# Mutating a minibinder against a Mycena lipid transfer protein

The target was the phosphatidylglycerol/phosphatidylinositol transfer protein from Mycena, or possibly one domain of it.

Target sequence: MLLRIFALLVGFLNFVHAWEYVNCGTGLIDIESIVLQPEIPIAGEQLTVTIKGRATQTIEARATADVTVKLGLVKLIQKRFDVCAEVARLPGLGISCPVEDREWHTIQQTVTLPKEIPKSKFNIQVRGSTAKNEPMLCLDLKLDFMSSAGSIFRAPF

Starting minibinder, 67 residues: SSSSSSSSSFQALIQLIFYKAIQEVMIAFLRLNGGGDDKKADKEIEKFAKEMEKEAEKFFKQMAKQQ

The site was a largely hydrophobic surface formed by target strands, loops and a short helix, with polar groups at target Glu86, His105 and Gln109. The binder's first helix lay along it, while its second helix reached target Leu90 and Leu93. Below, residues belong to the binder unless assigned to the target.

All structures and outcomes here were computed, not measured.

## 1. Ser5Lys + Glu24Thr + Leu32Val

With Ser5Lys + Glu24Thr + Leu32Val, predicted affinity rose above that of the starting design. Thr24, in the first helix, stayed against target Val67 and Ile77 but lost target Lys79. Val32 kept target Leu76 and Pro118 while losing target Phe122. Position 5, in the N-terminal loop, had no lasting contact before or after.

Removing a carboxylate from hydrophobic surroundings may have helped, although no mutation was isolated. All three were carried forward in the best design so far.

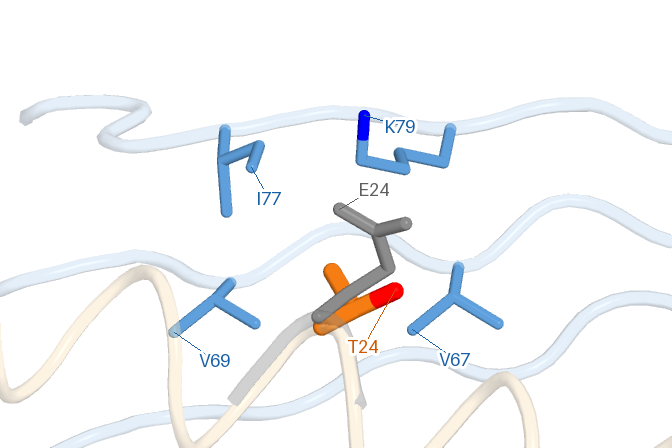
Glu24Thr, with the old side chain in gray, the new one in orange, and target Val67, Val69, Ile77 and Lys79 in blue. Dashes in these pictures mark polar contacts in a single prediction; the text follows the consensus of the predictions, so the two can differ.

## 2. Phe18Tyr + Glu55Leu

Predicted affinity after Phe18Tyr + Glu55Leu was greatly reduced. Phe18, in the first helix, had nestled among target Ile51, Ile107 and Leu139, whereas the tyrosine lay against target Val49, Gln109 and Val111. A hydroxyl is costly to bury without a partner, which may explain the shift. Position 55, in the second helix, stayed clear of the target. Neither mutation was kept.

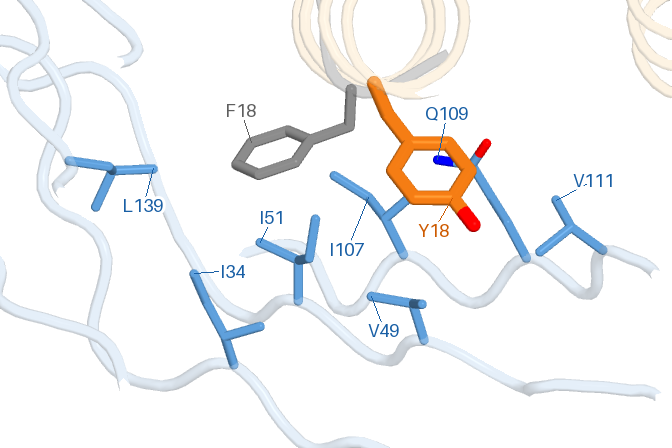
Phe18Tyr among target Val49, Ile51, Ile107, Gln109, Val111 and Leu139.

## 3. Ser7Pro + Phe10Asp + Lys40His

Ser7Pro + Phe10Asp + Lys40His gave a looser predicted binder than the best design so far. Phe10 had covered a broad patch including target Ile29, Ala55 and Ile59, but Asp10 only hydrogen-bonded to target His105. Pro7 lost the backbone hydrogen bond that serine had made to that histidine, and position 40 remained off the interface. The missing aromatic ring was a plausible cause, and the variant was dropped.

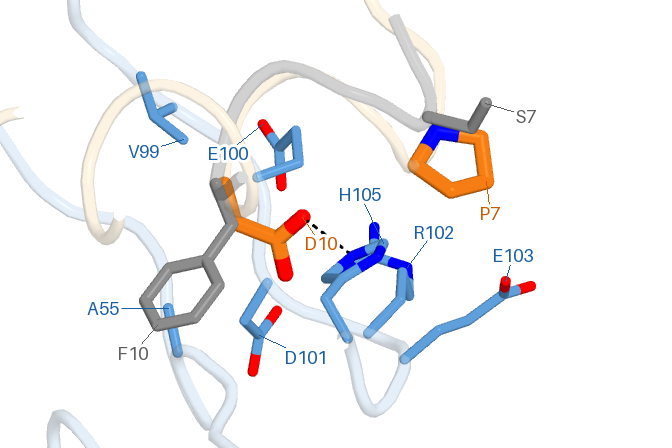
Phe10Asp + Ser7Pro beside target Ala55, Val99, Asp101 and His105.

## 4. Ser9Thr + Lys20Leu

With Ser9Thr + Lys20Leu, modelled affinity fell sharply. The variant could not be placed reliably, so its contacts were unknown, and it was discarded. Ser9 had touched target Ile95 and Val99 and made a backbone hydrogen bond to target Asp101. Lys20 had rested on target Phe81 and formed a salt bridge with target Glu86, which leucine cannot make.

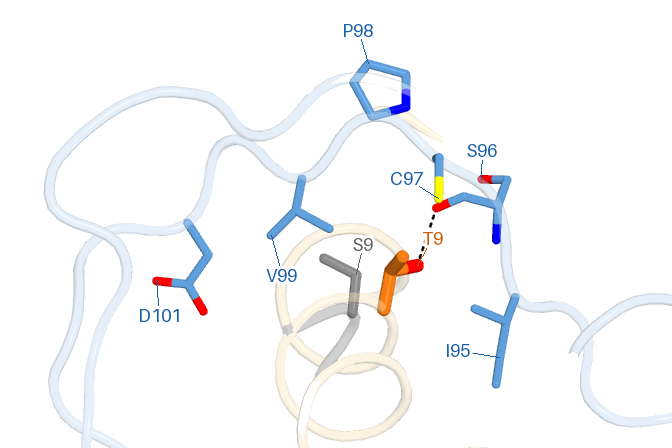
Ser9Thr beside target Ile95, Pro98, Val99 and Asp101.

## 5. Lys20Leu + Glu55Ser

Computed affinity after Lys20Leu + Glu55Ser was much lower. Again no dependable binding arrangement emerged, and the mutations were dropped. Glu55 had not engaged the target, and Lys20Leu was shared with the previous variant, so suspicion fell on losing the positive charge opposite target Glu86.

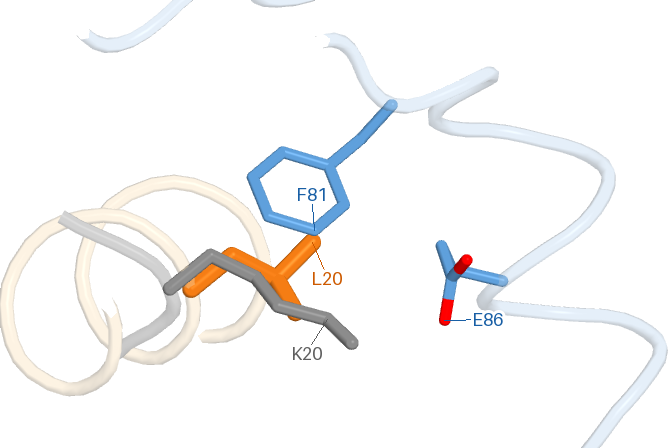
Lys20Leu beside target Phe81 and Glu86.

## 6. Ser9Asn + Gln11Leu + Phe29Glu

Ser9Asn + Gln11Leu + Phe29Glu produced a binder predicted to be far looser than the best design so far. Its placement was uncertain, and it was set aside. Phe29, late in the first helix, had sat among target Pro114, Ile117, Pro118, Phe122 and Phe145, probably a poor environment for a charge. Disturbing Ser9 near target Asp101, or Gln11 against target His105, could also have contributed.

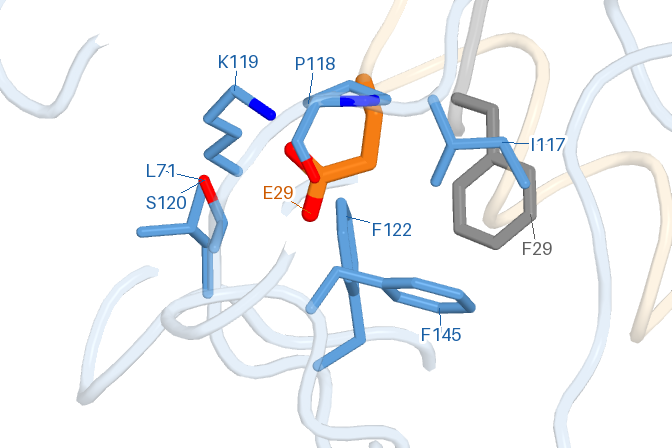
Phe29Glu, laid onto the earlier design's pose, near target Ile117, Pro118, Phe122 and Phe145.

## 7. Gln11Trp + Gln15His

With Gln11Trp + Gln15His, predicted affinity dropped steeply. Trp11 kept target His105, reached target Ile107 and hydrogen-bonded to the backbone of target Thr106. His15 exchanged glutamine's hydrogen bond to the target Gln108 backbone for bonding to target Gln109.

These local gains did not explain the result. The larger rings may have shifted the helix, since Ser9 lost target Ile95 and Phe10 lost its backbone hydrogen bond to target Asp101. Both glutamines were retained.

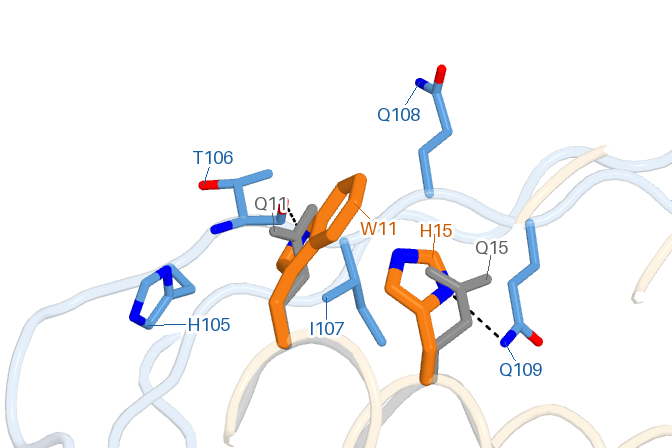
Gln11Trp + Gln15His along the target strand from His105 to Gln109.

## 8. Leu13Tyr + Ile17Gly + Gly34Asn

Expected affinity after Leu13Tyr + Ile17Gly + Gly34Asn was greatly reduced. Tyr13 kept target Ile59 and Val83 and added target Cys84 and Val99. Ile17 had met target Phe81, Val83 and Leu137, but glycine only grazed the valine. Position 34 stayed out of contact. Glycine probably left a cavity and weakened the helix, though the bulkier Tyr13 may have shared the blame. The variant was dropped.

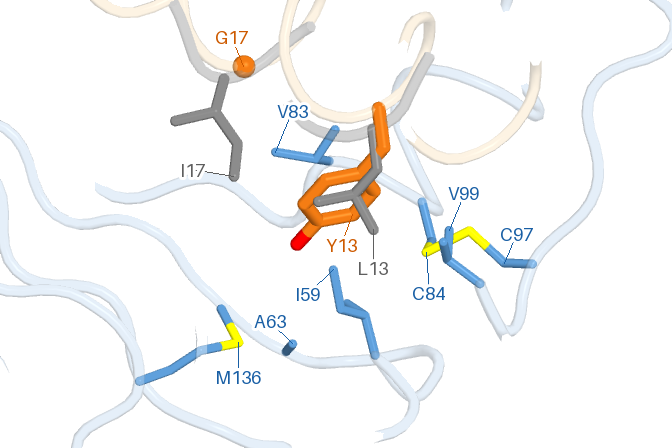
Leu13Tyr + Ile17Gly near target Ile59, Val83, Cys84 and Val99.

## 9. Lys20Arg + Asn33Gly

Lys20Arg + Asn33Gly gave a tighter predicted binder than the best design so far. Arg20 preserved the contact with target Phe81 and the salt bridge to target Glu86. Gly33, near the end of the first helix, gave up a hydrogen bond to the target Glu116 backbone and only brushed that loop, while Val32 gained target Phe122.

Arginine's broad charged group may suit the glutamate, or glycine may have let the helix end settle. The contacts did not distinguish these possibilities, and both mutations were carried forward.

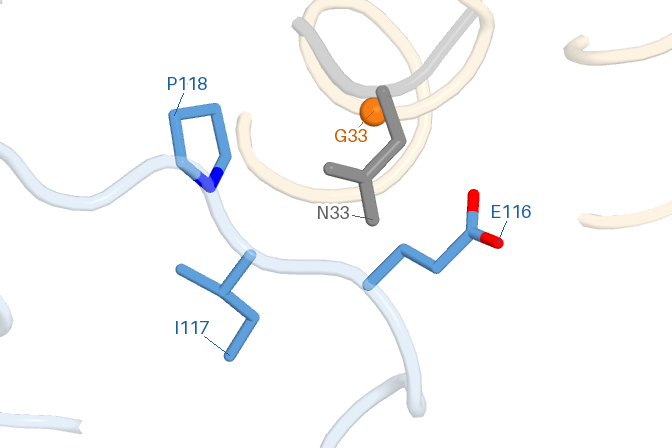
Asn33Gly beside target Glu116, Ile117 and Pro118.

## 10. Ser2Pro + Ser7Tyr + Phe10Tyr

With Ser2Pro + Ser7Tyr + Phe10Tyr, computed affinity fell heavily. No trustworthy complex was obtained, and the variant was discarded. Ser2 had been free of the target, Ser7 had made a backbone hydrogen bond to target His105, and Phe10 had occupied the patch around target Ile29 and Ala55. That patch may not accommodate a hydroxyl, but the loop mutations could also have been responsible.

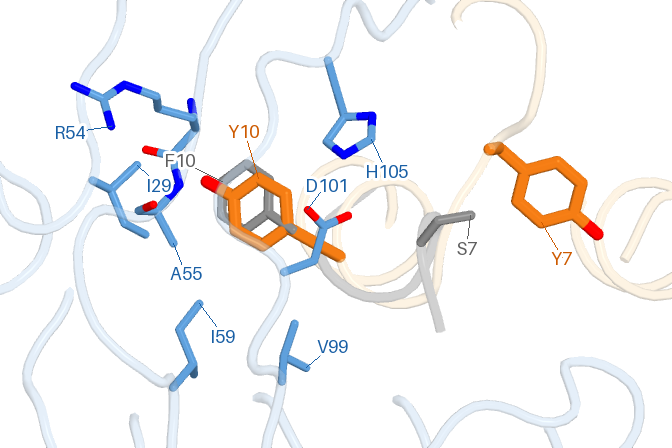
Phe10Tyr + Ser7Tyr near target Ile29, Ala55, Ile59, Asp101 and His105.

## 11. Ser6Asp + Phe18Tyr + Ala21Gly

Modelled affinity after Ser6Asp + Phe18Tyr + Ala21Gly was far lower. Tyr18 again left target Ile51, Ile107 and Leu139 for target Val49 and Gln109, strengthening the inference that its hydroxyl was unwelcome. Without alanine's methyl group, Gly21 scarcely reached target Val67. Position 6 remained at the fringe of target Asp101. None of the mutations was kept.

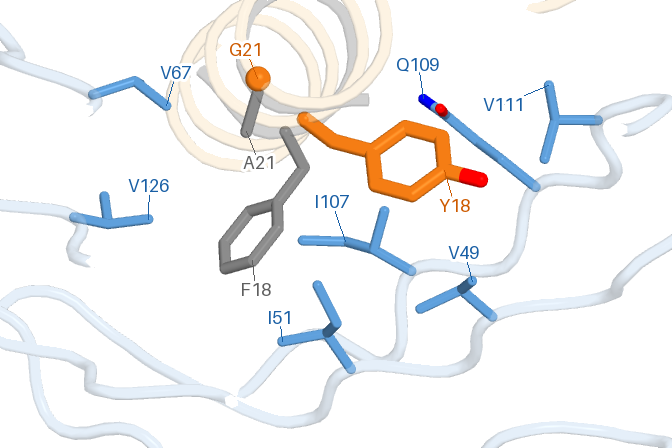
Phe18Tyr + Ala21Gly among target Val49, Ile51, Val67, Ile107 and Gln109.

## 12. Ile17Tyr + Leu30Val

Ile17Tyr + Leu30Val yielded a much looser predicted binder than the best design so far. Tyr17 kept target Ala65 and Val83, added target Val126, Met136 and Leu137, and hydrogen-bonded to the backbones of target Thr64 and Gly128. Val30 still met target Pro114.

However, Ser9 and Phe10 lost their backbone hydrogen bonds to target Asp101, suggesting that fitting the large ring disturbed the start of the helix. The variant was set aside.

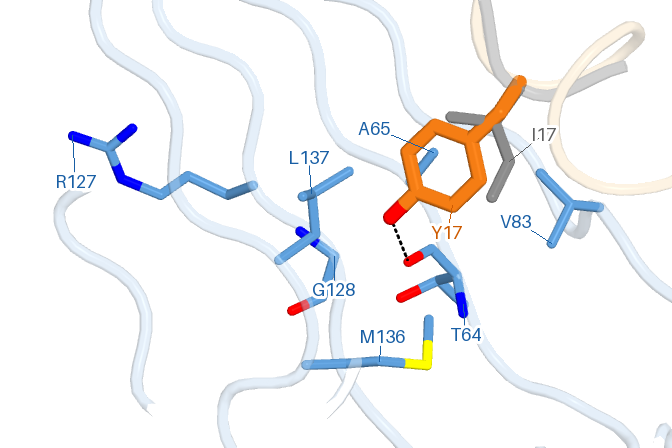
Ile17Tyr among target Thr64, Ala65, Val83, Gly128, Met136 and Leu137.

## 13. Leu13Arg + Gln67Arg

With Leu13Arg + Gln67Arg, predicted affinity fell sharply. The binder's position was unresolved, and the variant was dropped. Leu13 had been surrounded by target Ile59, Val83 and Val87, while the terminal Gln67 had only skimmed target Leu93 and Ile95. A charge in the hydrophobic setting of position 13 seemed the likelier problem.

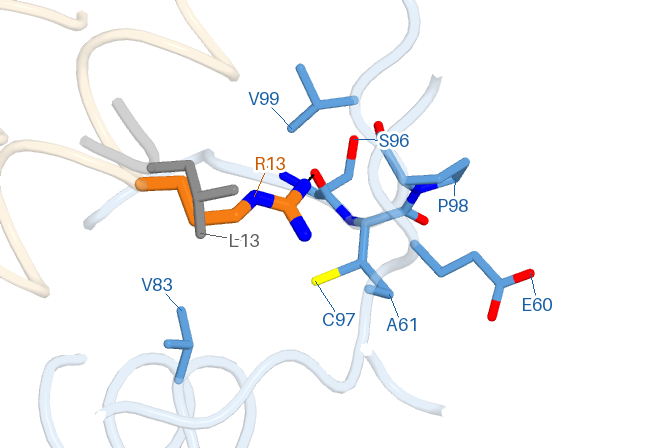
Leu13Arg near target Glu60, Ala61, Val83 and Val99.

## 14. Lys5Ser + Thr24Leu

Computed affinity after Lys5Ser + Thr24Leu was greatly reduced. Restoring Ser5 removed a marginal contact with target Glu100. Leu24 met target Val67, Ile77 and Lys79, just as threonine did in the best design so far, so the local contacts offered little explanation. Ser7 and Ser9 lost backbone hydrogen bonds to the target, perhaps through crowding at position 24 or loss of the loop's positive charge. Lys5 and Thr24 were retained.

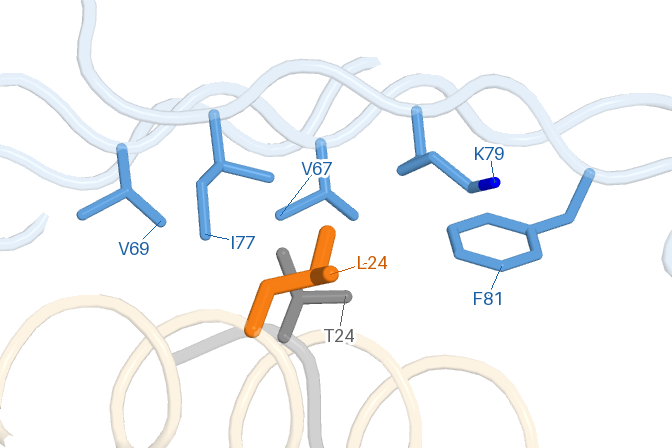
Thr24Leu beside target Val67, Val69, Ile77, Lys79 and Phe81.

## 15. Gln15Ala + Arg20Asp + Leu30Arg

Gln15Ala + Arg20Asp + Leu30Arg made a binder expected to be far looser than the best design so far. Ala15 kept only the backbone hydrogen bond to target Gln109, and Arg30 hardly reached target Pro114. Asp20 replaced the salt bridge with a negative charge close to target Glu86. Repulsion there would fit the earlier results at position 20, although it was not tested alone. The variant was discarded.

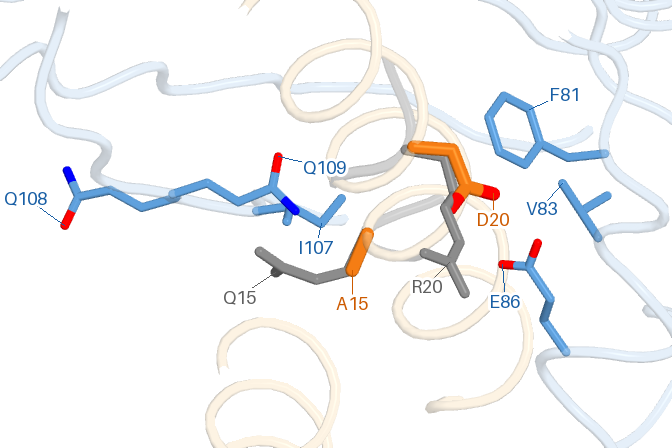
Gln15Ala + Arg20Asp near target Phe81, Glu86, Ile107, Gln108 and Gln109.

## 16. Leu30Ile + Met52Tyr

With Leu30Ile + Met52Tyr, modelled affinity rose. Met52 had made no lasting contact, but tyrosine reached from the second helix to hydrogen-bond with target Gln109. Ile30 touched target Pro114 more lightly than leucine had, while Phe29 gained target Leu113. Giving the target glutamine a new polar partner was a plausible benefit, though the mutations were not separated. Both were carried forward.

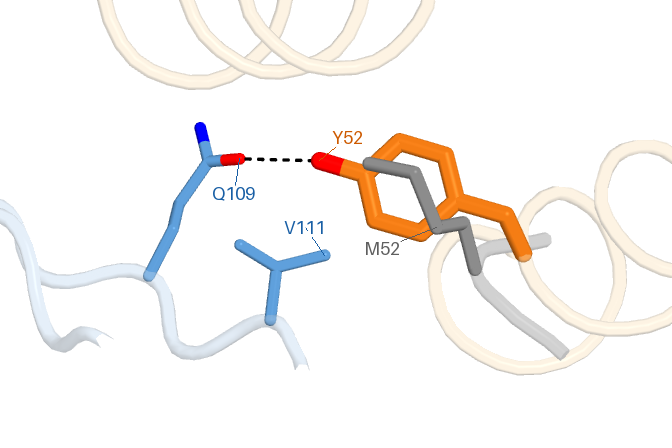
Met52Tyr beside target Gln109 and Val111.

## 17. Ser2His + Phe18Leu

Predicted affinity after Ser2His + Phe18Leu was essentially unchanged. Position 2 stayed away from the target. Like tyrosine, Leu18 lost target Leu139 and gained target Val49 and Gln109, but it held on to target Ile51 and Ile107. This suggested that the pocket needed a nonpolar side chain more than an aromatic one. The mutations were not adopted.

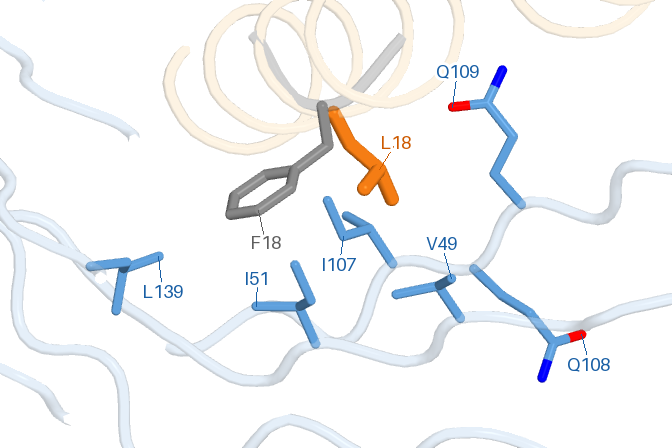
Phe18Leu among target Val49, Ile51, Ile107, Gln109 and Leu139.

## 18. Met26Phe + Gly33Ser

Met26Phe + Gly33Ser gave a looser predicted binder than the best design so far. Phe26 met target Val111, Leu113 and Pro114, as methionine had, and Ser33 only grazed target Glu116 and Pro118. Farther away, Ser7 and Ser9 lost backbone hydrogen bonds to the target. A rigid ring may have fitted less easily than flexible methionine, but the local contacts did not show this. Neither mutation was kept.

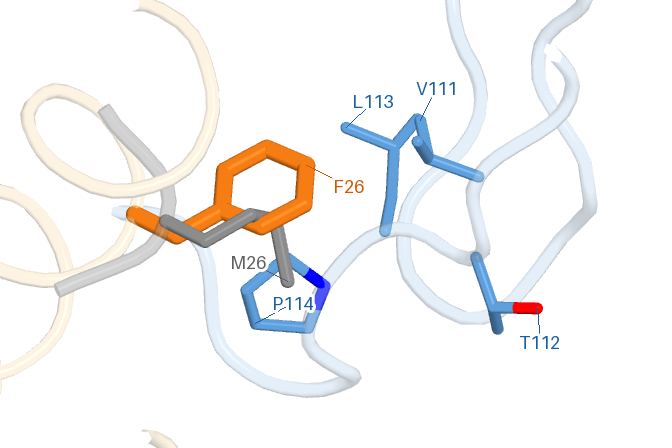
Met26Phe beside target Val111, Thr112, Leu113 and Pro114.

## The final design and what the target favored

Variant 16 was the best overall and was predicted to bind far better than the start. It carried Ser5Lys + Lys20Arg + Glu24Thr + Leu30Ile + Leu32Val + Asn33Gly + Met52Tyr, and its interface was modelled with confidence.

Final sequence: SSSSKSSSSFQALIQLIFYRAIQTVMIAFIRVGGGGDDKKADKEIEKFAKEYEKEAEKFFKQMAKQQ

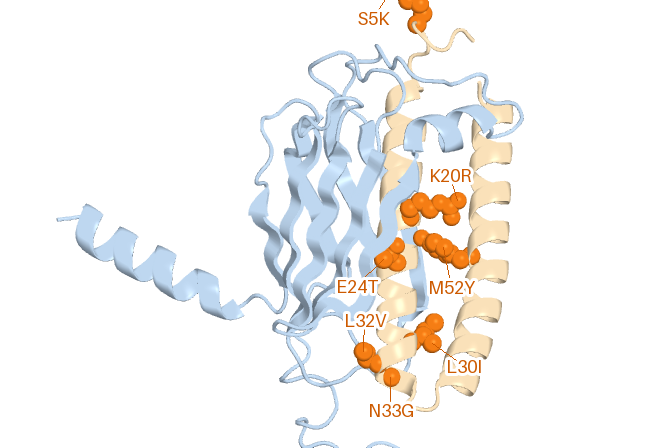
The final complex, with the target in pale blue, the binder in pale orange and side chains that differ from the start as orange spheres.

The predictions favored a long helix with a hydrophobic face: phenylalanine at positions 10 and 29, aliphatic side chains at 13 and 17, phenylalanine or leucine at 18, and methionine at 26. Compact alanine and threonine suited positions 21 and 24, beside target Val67. Ile22 and Val25 also lined the interface but were never varied.

Around that face, the favored designs had a positive residue at 20 opposite target Glu86, Gln15 along the target strand, and Tyr52 bonded to target Gln109. They also kept backbone hydrogen bonds from Ser7, Ser9 and Phe10 to target His105 or Asp101.

Because mutations always came in groups, these preferences remained inferences. The predictions argued against charges at 10, 13 or 29, tyrosine at 10 or 18, glycine at 17 or 21, and leucine or aspartate at 20. They also disfavored added bulk at 11, 17, 24 or 26, where contacts kept or gained locally came with lost hydrogen bonds near the start of the helix.